Side-chain swaps in a minibinder for nucleoside diphosphate kinase

The target is a bacterial nucleoside diphosphate kinase.

Target sequence: MSQRTLVLLKPDTIQKSLIGTVLARFEQKGLKIVGLKMLQMDQALCDSHYSDHVTKGFYKYLAAYMMSGPIVAIAIEGHDVVKVIRTMCGATNPADALPGTIRGDFAKNIDNNIIHSSDSDEAGTIEVARFFKDNELFTYGRELAA

Starting binder sequence: RKYSAKERRVYRILGDFVKMFAEYEEGEEVDEKELLKKYGFKNEEELDEYIEEMEEELPIDPESFYRTYKEIQEQEAQ

Structure prediction before any mutation:
Amino acid sequence: MSQRTLVLLKPDTIQKSLIGTVLARFEQKGLKIVGLKMLQMDQALCDSHYSDHVTKGFYKYLAAYMMSGPIVAIAIEGHDVVKVIRTMCGATNPADALPGTIRGDFAKNIDNNIIHSSDSDEAGTIEVARFFKDNELFTYGRELAA
Amino acid sequence: RKYSAKERRVYRILGDFVKMFAEYEEGEEVDEKELLKKYGFKNEEELDEYIEEMEEELPIDPESFYRTYKEIQEQEAQ
């Protein structure tokens, strides 16, 4: 079954000029990008995405961080795509992020969480629908090199 | 720019919690116990009380919070 996952490039990732670098990895892996946009999160989107955290004392700082500049949202479709993308992102702890992963290659100790990816198939479906309207997701054929 | 010990501590704590929770979305369990223990908090309520106290004592601005956090992290890495 073909699945969808959400990838977010966080505000400081954009400031480091890594948008093209990350996209190239997904395309070189042969993944199908079905949605791609730059956006400014607003409070409602933050509250929806982080709904389990809205009552925490630090939440206003989390929301301010995610709204501190534009982000890039990417919807990717494929078989086992949630797992594939999480593997490509690498471990969240920078000490465990292997060379060759996005975090391992580009996240330093002070910027160790530069990318988000959905952590389950269910989360992928929910998160893609949260960030993308139906008319921002596209169906197209792929020509794959054999 | 130079930050007091109190400022450094509150920004480290806030920054670490913000970064941890930014990686986890709706429906995910986040195991914050190690981070609470790292900073000496018994539970989230004690952390919330600490945050409220610091917000009364220090001019912590949510809009500039992340920039200040990164500056402090860079200073401490040197």

Every structure here is computed, and every verdict on binding comes from a prediction of the interface, not from a measurement.

Q: What happens when the starting binder takes the swaps L47Q and E55D, both in helix 3?

A: The variant comes out far behind in the prediction. Binder L47 rests against target F58, while E55 forms a salt bridge with target K60 and both hydrogen-bonds to and leans on target Y61. The polar Q47 only grazes F58, and D55, one carbon shorter than glutamate, hardly reaches K60 or Y61. Binder L14, V18 and F21 also lose contacts. Less hydrophobic cover and shorter reach could both matter, and the pair cannot be separated. The starting binder remains the template, the best design so far, on which each new variant is built.

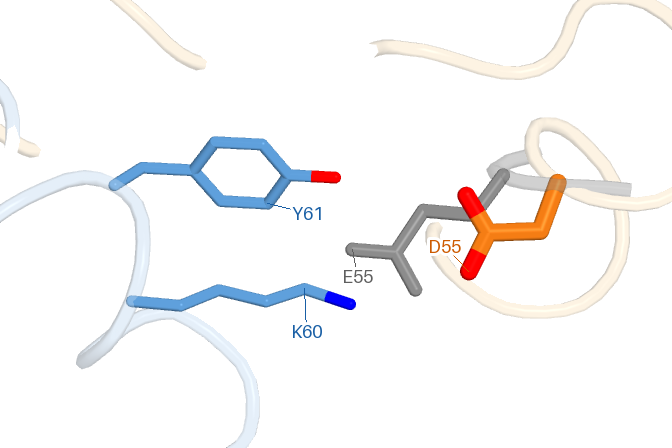
Binder swap E55D beside target K60 and Y61, with the old side chain in gray, the new one in orange and target residues in blue. The close-ups each come from a single predicted structure, whose polar contacts are dashed; the discussion ignores those that don't recur across predictions.

Q: How does E25S, in the loop after the binder's first helix, fare?

A: It comes out ahead in the prediction. Binder E25 holds a negative charge close to target D119 and E127, which are also negative. The small, neutral S25 instead hydrogen-bonds to E127 and sits against target H49. Binder F21 gains a backbone hydrogen bond to target H53, although Q73 leaves target I110. The likely benefit is that a repulsion gives way to a hydrogen bond. E25S is carried into the template.

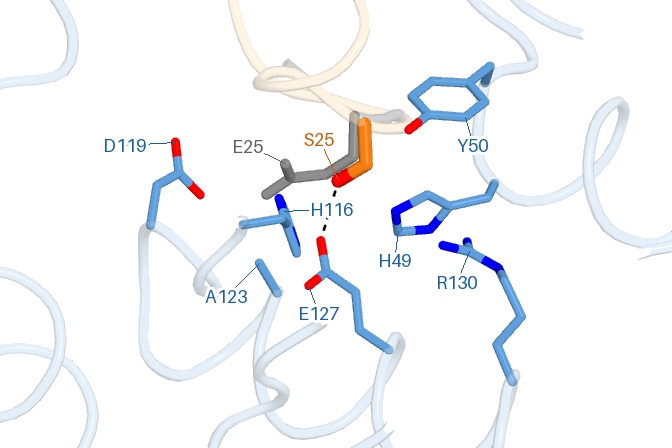
The E25S swap among target residues including H49, D119 and E127.

Q: What does Y66F do in the binder's helix 4?

A: The prediction puts it about level with the template. Binder Y66 hydrogen-bonds to target D12 and touches both D12 and Y65. Without the hydroxyl, F66 keeps only Y65, while binder K70 gains contact with target D111. The bond to D12 therefore seems dispensable, or its loss is offset. The template keeps Y66.

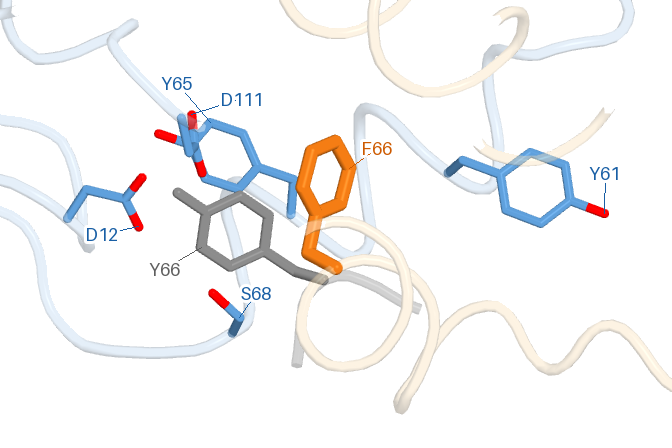
The Y66F swap near target D12, Y65 and D111.

Q: And I60V, in the loop before the binder's helix 4?

A: This variant lands roughly even in the prediction. Binder I60 lies against target Y61, and so does V60. Both side chains are branched and hydrophobic, and isoleucine's extra carbon appears to add little here. The swap is not kept.

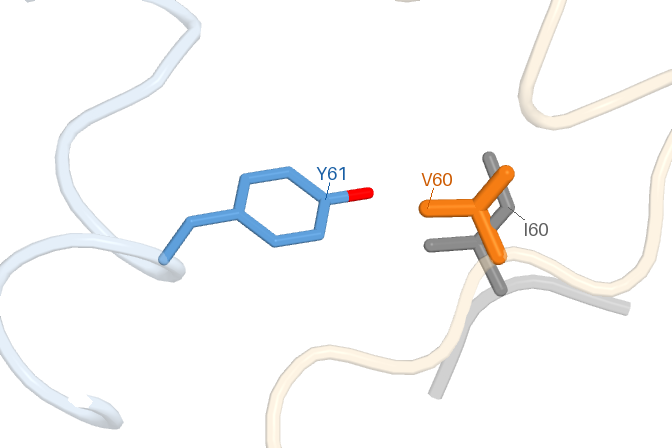
The I60V swap next to target Y61.

Q: How does the binder respond to the loop swap V30R?

A: Its predicted standing hardly moves. Binder V30 only brushes target H53, and R30 makes no lasting contact with the target. Elsewhere, binder F21 and Y24 lose their backbone hydrogen bonds to H53. F21 also leaves target K56, which gains a salt bridge with binder E32. These shifts may offset one another. The template is unchanged.

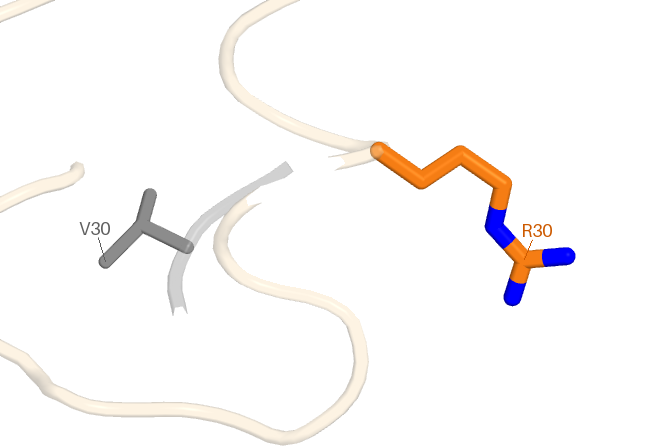
The V30R swap, with the old binder laid onto the new pose and no target residue near enough to draw.

Q: What comes of pairing V18Q in binder helix 1 with F65L in helix 4?

A: In the prediction, this pair falls far behind. Binder V18 nestles among target Y61, L62 and Y65, whereas Q18 retains only L62. Binder L65 still meets target Y61, as F65 does. New contacts from binder Y66 and K70 to target D111 do not make up the difference. A polar amide is a poor match for a hydrophobic patch, so V18Q is the likelier cause, though it is not tested alone. Neither swap is kept.

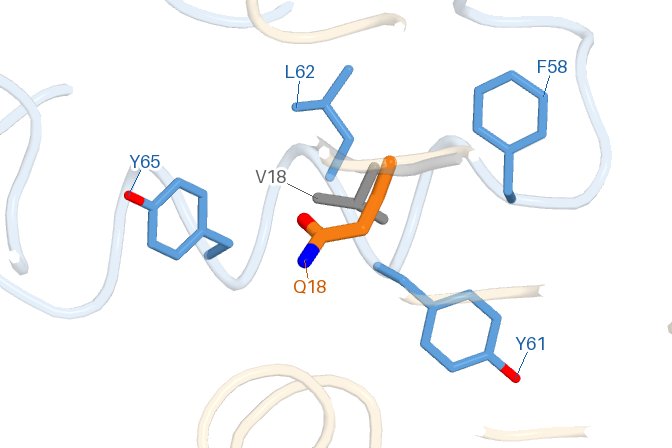
The V18Q swap facing target F58, Y61, L62 and Y65.

Q: What is the effect of E74L, near the end of binder helix 4?

A: It comes out neither ahead nor behind in the prediction. Neither E74 nor L74 holds a contact with the target, though binder K19 now lies against target D111. A hydrophobic side chain probably has little to offer where there is nothing for it to cover. E74 stays.

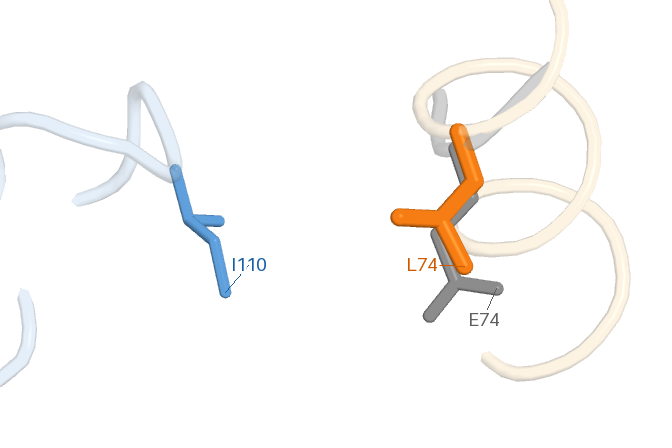
The E74L swap, with target I110 nearby.

Q: How does F21T, in binder helix 1, compare with the template?

A: The two are about level in the prediction. Binder F21 touches target H53, K56 and F58, and its backbone hydrogen-bonds to H53. The much smaller T21 keeps H53 and F58 and picks up target L62, but loses K56 and that backbone bond. Among other shifts, binder E23 loses its salt bridge to target K10, while E32 gains one to K56. A ring seems optional at this position, perhaps because threonine still reaches the hydrophobic surface. The template retains F21.

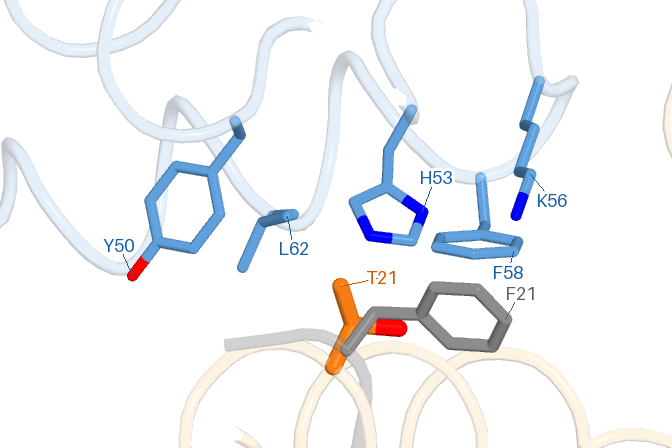
The F21T swap among target H53, K56, F58 and L62.

Q: What about A22G in binder helix 1 together with F65Q in helix 4?

A: The prediction shows no real change. The backbone of binder A22 hydrogen-bonds to target Y50, and that of G22 bonds to target K10 instead. Binder Q65 stays against target Y61, as F65 does, although V18 loses target Y65. Since position 65 can accept even glutamine in this pairing, the case against V18Q in the earlier pair grows stronger. Neither swap is carried forward.

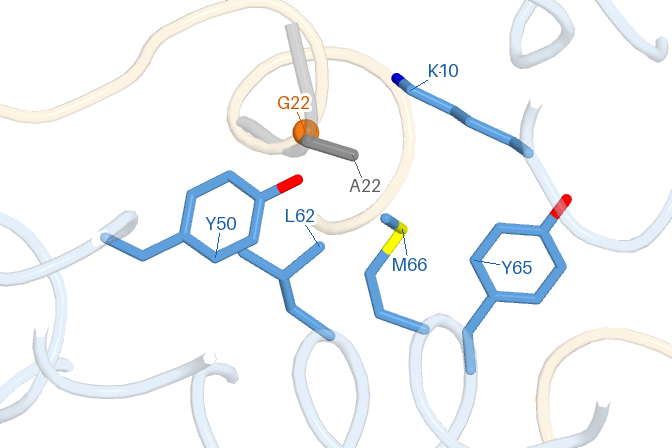
The A22G swap near target K10, Y50, L62 and Y65.

Q: Where do K19F in binder helix 1 and Y66V in helix 4 leave the design?

A: They bring it out ahead in the prediction. In the template, binder K19 forms a salt bridge with target D111 and touches N113. F19 gives up the salt bridge but lies against target Y65 and D111, with a backbone hydrogen bond to N113. Binder V66 keeps its contact with Y65 and loses those that Y66 makes with target D12. Binder V18 also gains target F58, A22 gains Y65, and Y69 gains D111.

Fuller hydrophobic cover around target Y65 may explain the gain, possibly with the smaller valine making room for the new ring. Neither swap can take the credit alone. Both join E25S in the template.

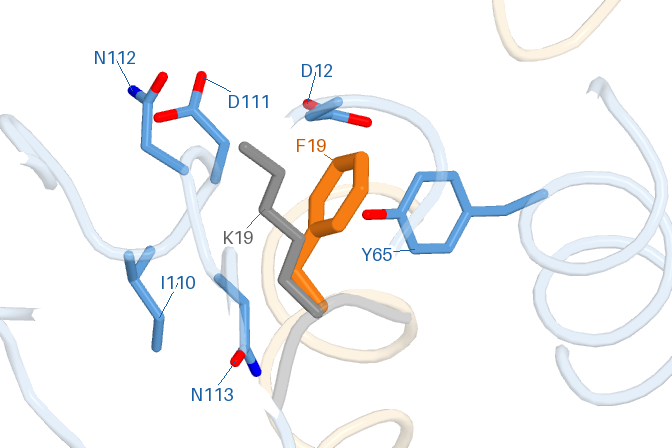
The K19F swap near target Y65, D111 and N113.

Q: What follows from S4T, near the binder's N-terminus, with E44M in helix 3?

A: The variant finishes about even with the template in the prediction. Binder position 4 stays clear of the target as either serine or threonine. Binder E44 lies along target K56 and forms a salt bridge with it. M44 cannot pair with the charge, but still touches K56 and also reaches target F58. One kind of contact may simply replace another. The template stays as it is.

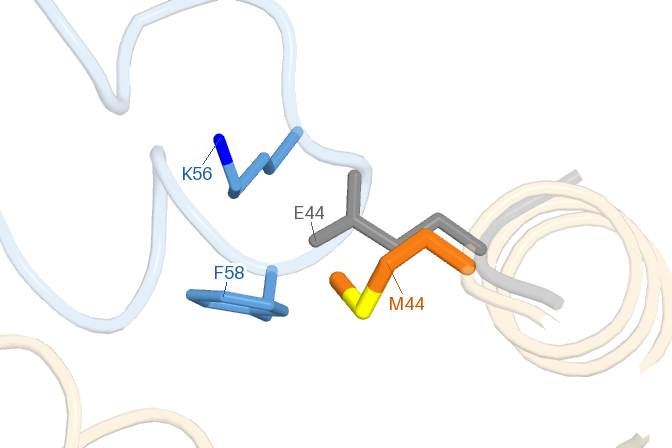
The E44M swap beside target K56 and F58.

Q: How do L14V in binder helix 1 and Y69N in helix 4 perform?

A: Together they come out far behind in the prediction. Binder L14 spans target F58 and Y61, but the shorter V14 reaches only Y61. Binder Y69 rests on target D111 and hydrogen-bonds to it, while N69 has no stable hold on the target. The whole binder shifts, and contacts from its F19 to target D111, E23 to K10 and Y24 to H53 disappear. Shortening both side chains plausibly removes supports for the pose, though the share of each is unknown. Both swaps are dropped.

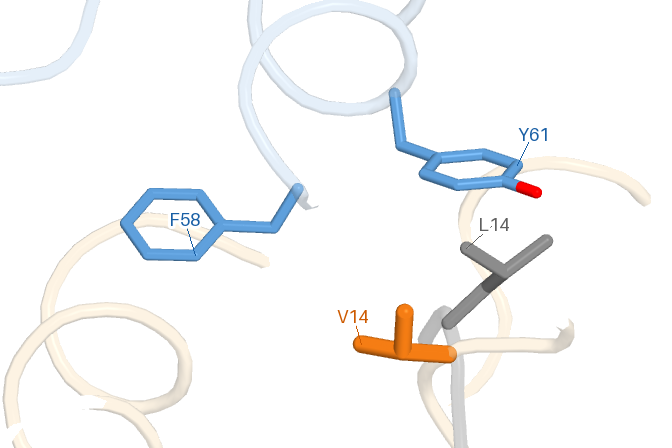
The L14V swap facing target F58 and Y61.

Q: What happens with F19W and F21W, both in binder helix 1?

A: The prediction places this variant behind the template. Compared with F19, binder W19 keeps target Y65 and the backbone bond to N113, but trades side-chain contact with D111 for N113. Binder W21 keeps target H53 and F58, yet loses K56 and the backbone bond to H53. Further along, binder E26 and G27 lose backbone hydrogen bonds to target H49 and D52. The bulkier rings may be nudging the helix and its loop out of place, and either could be responsible. Both phenylalanines stay.

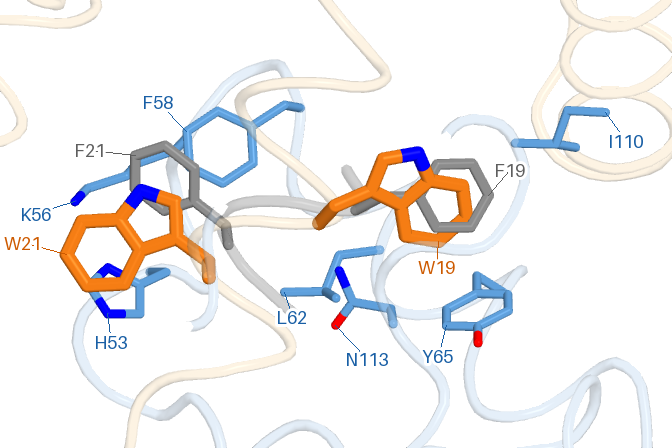
The F21W and F19W swaps among target residues including H53, F58, Y65 and N113.

Q: What does L47Y do in binder helix 3?

A: It comes out behind in the prediction. Binder Y47 touches target F58 just as L47 does, so that contact does not explain the result. The losses lie elsewhere: binder V18 leaves target Y65, Y24 leaves T92, and I51 leaves G57. A larger side chain with a polar tip may disturb the fit around F58. A preference for a compact hydrophobic residue would also agree with the earlier variant containing L47Q. The template keeps L47.

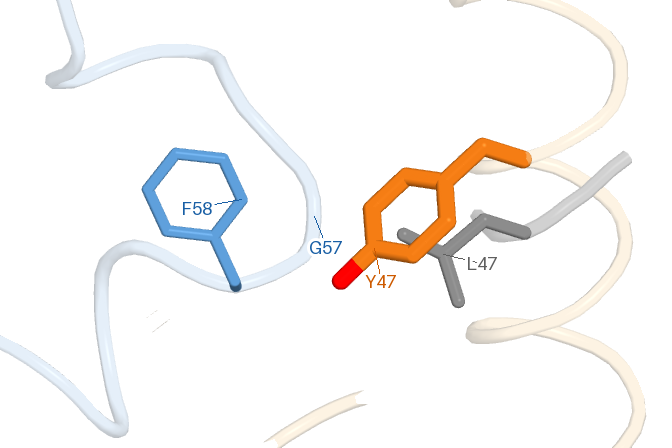
The L47Y swap next to target G57 and F58.

Q: What is the result of F17H in binder helix 1 with E44Q in helix 3?

A: This variant ends up far behind in the prediction. In the template, binder F17 lies against target F58, and E44 forms its salt bridge with target K56. The variant cannot be placed on the target reliably, so there are no new contacts to interpret. Because the variant containing E44M held level without that salt bridge, suspicion falls on the more polar ring of H17, but this remains an inference. Neither swap is kept.

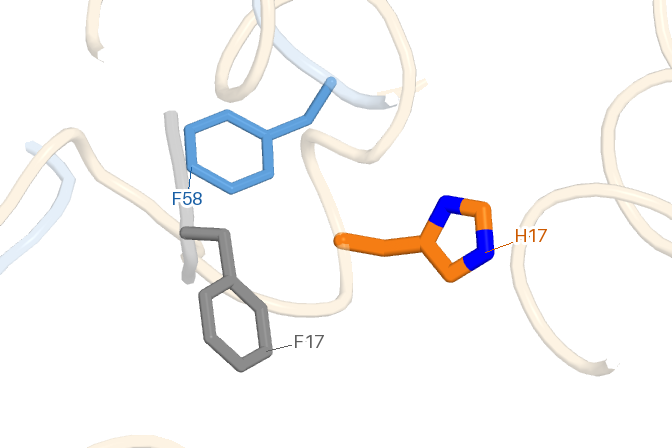
The F17H swap beside target F58, with the variant laid onto the earlier design's pose.

Q: How does E44M fare in the binder on its own?

A: It is roughly level in the prediction. Once again, binder M44 gives up the salt bridge of E44 while touching target K56 and F58, and this time binder Y24 loses target T92. With S4T absent, the result shows more directly that methionine can stand in for the glutamate. The template is unchanged.

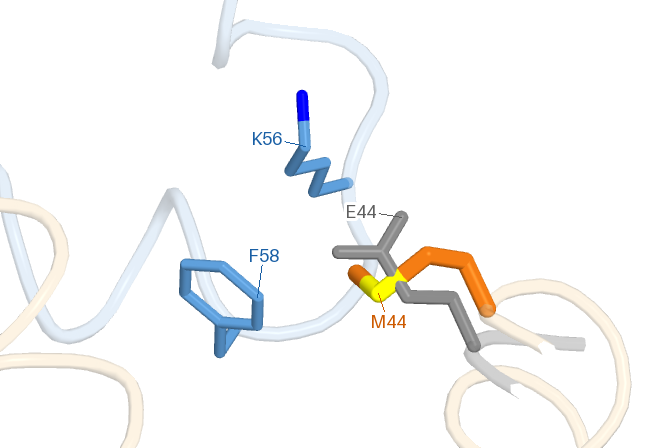
The lone E44M swap near target K56 and F58.

The best design overall is this template, carrying E25S, K19F and Y66V. It comes out far ahead of the starting binder in the prediction, and its interface is modelled with confidence.

Final binder sequence: RKYSAKERRVYRILGDFVFMFAEYSEGEEVDEKELLKKYGFKNEEELDEYIEEMEEELPIDPESFVRTYKEIQEQEAQ

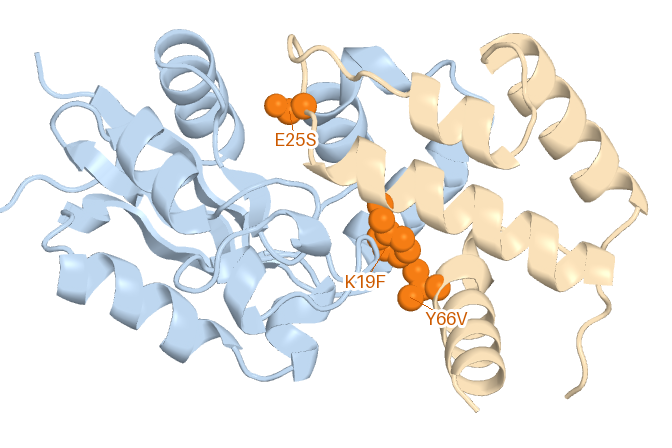
The whole final complex, with the target in pale blue, the binder in pale orange and the side chains that differ from the start as orange spheres.

For this target, the predictions favor hydrophobic cover over its F58, Y61, L62 and Y65. Binder L14, F17, V18 and L47 supply much of it, and every variant that makes one of them shorter or more polar falls behind, though mostly alongside a second swap. Phenylalanine at binder position 19, paired with valine at 66, extends that cover around target Y65.

Around this patch, the predictions favor a small, neutral hydrogen-bonding residue at binder position 25, facing target D119 and E127. They also support keeping the reach of binder E55 toward target K60 and Y61, and of Y69 toward D111, although neither is tested alone. The final model further links binder E23 to target K10 and R103, and the backbone of the following loop to H49, D52 and H53.

Binder positions 4, 30, 44, 60 and 74 offer some freedom but no predicted gain from the swaps that hold level. The things to avoid, on these predictions, are a negative charge at binder position 25, polar side chains in the center of the hydrophobic patch, and extra bulk such as tyrosine at 47 or tryptophan at both 19 and 21.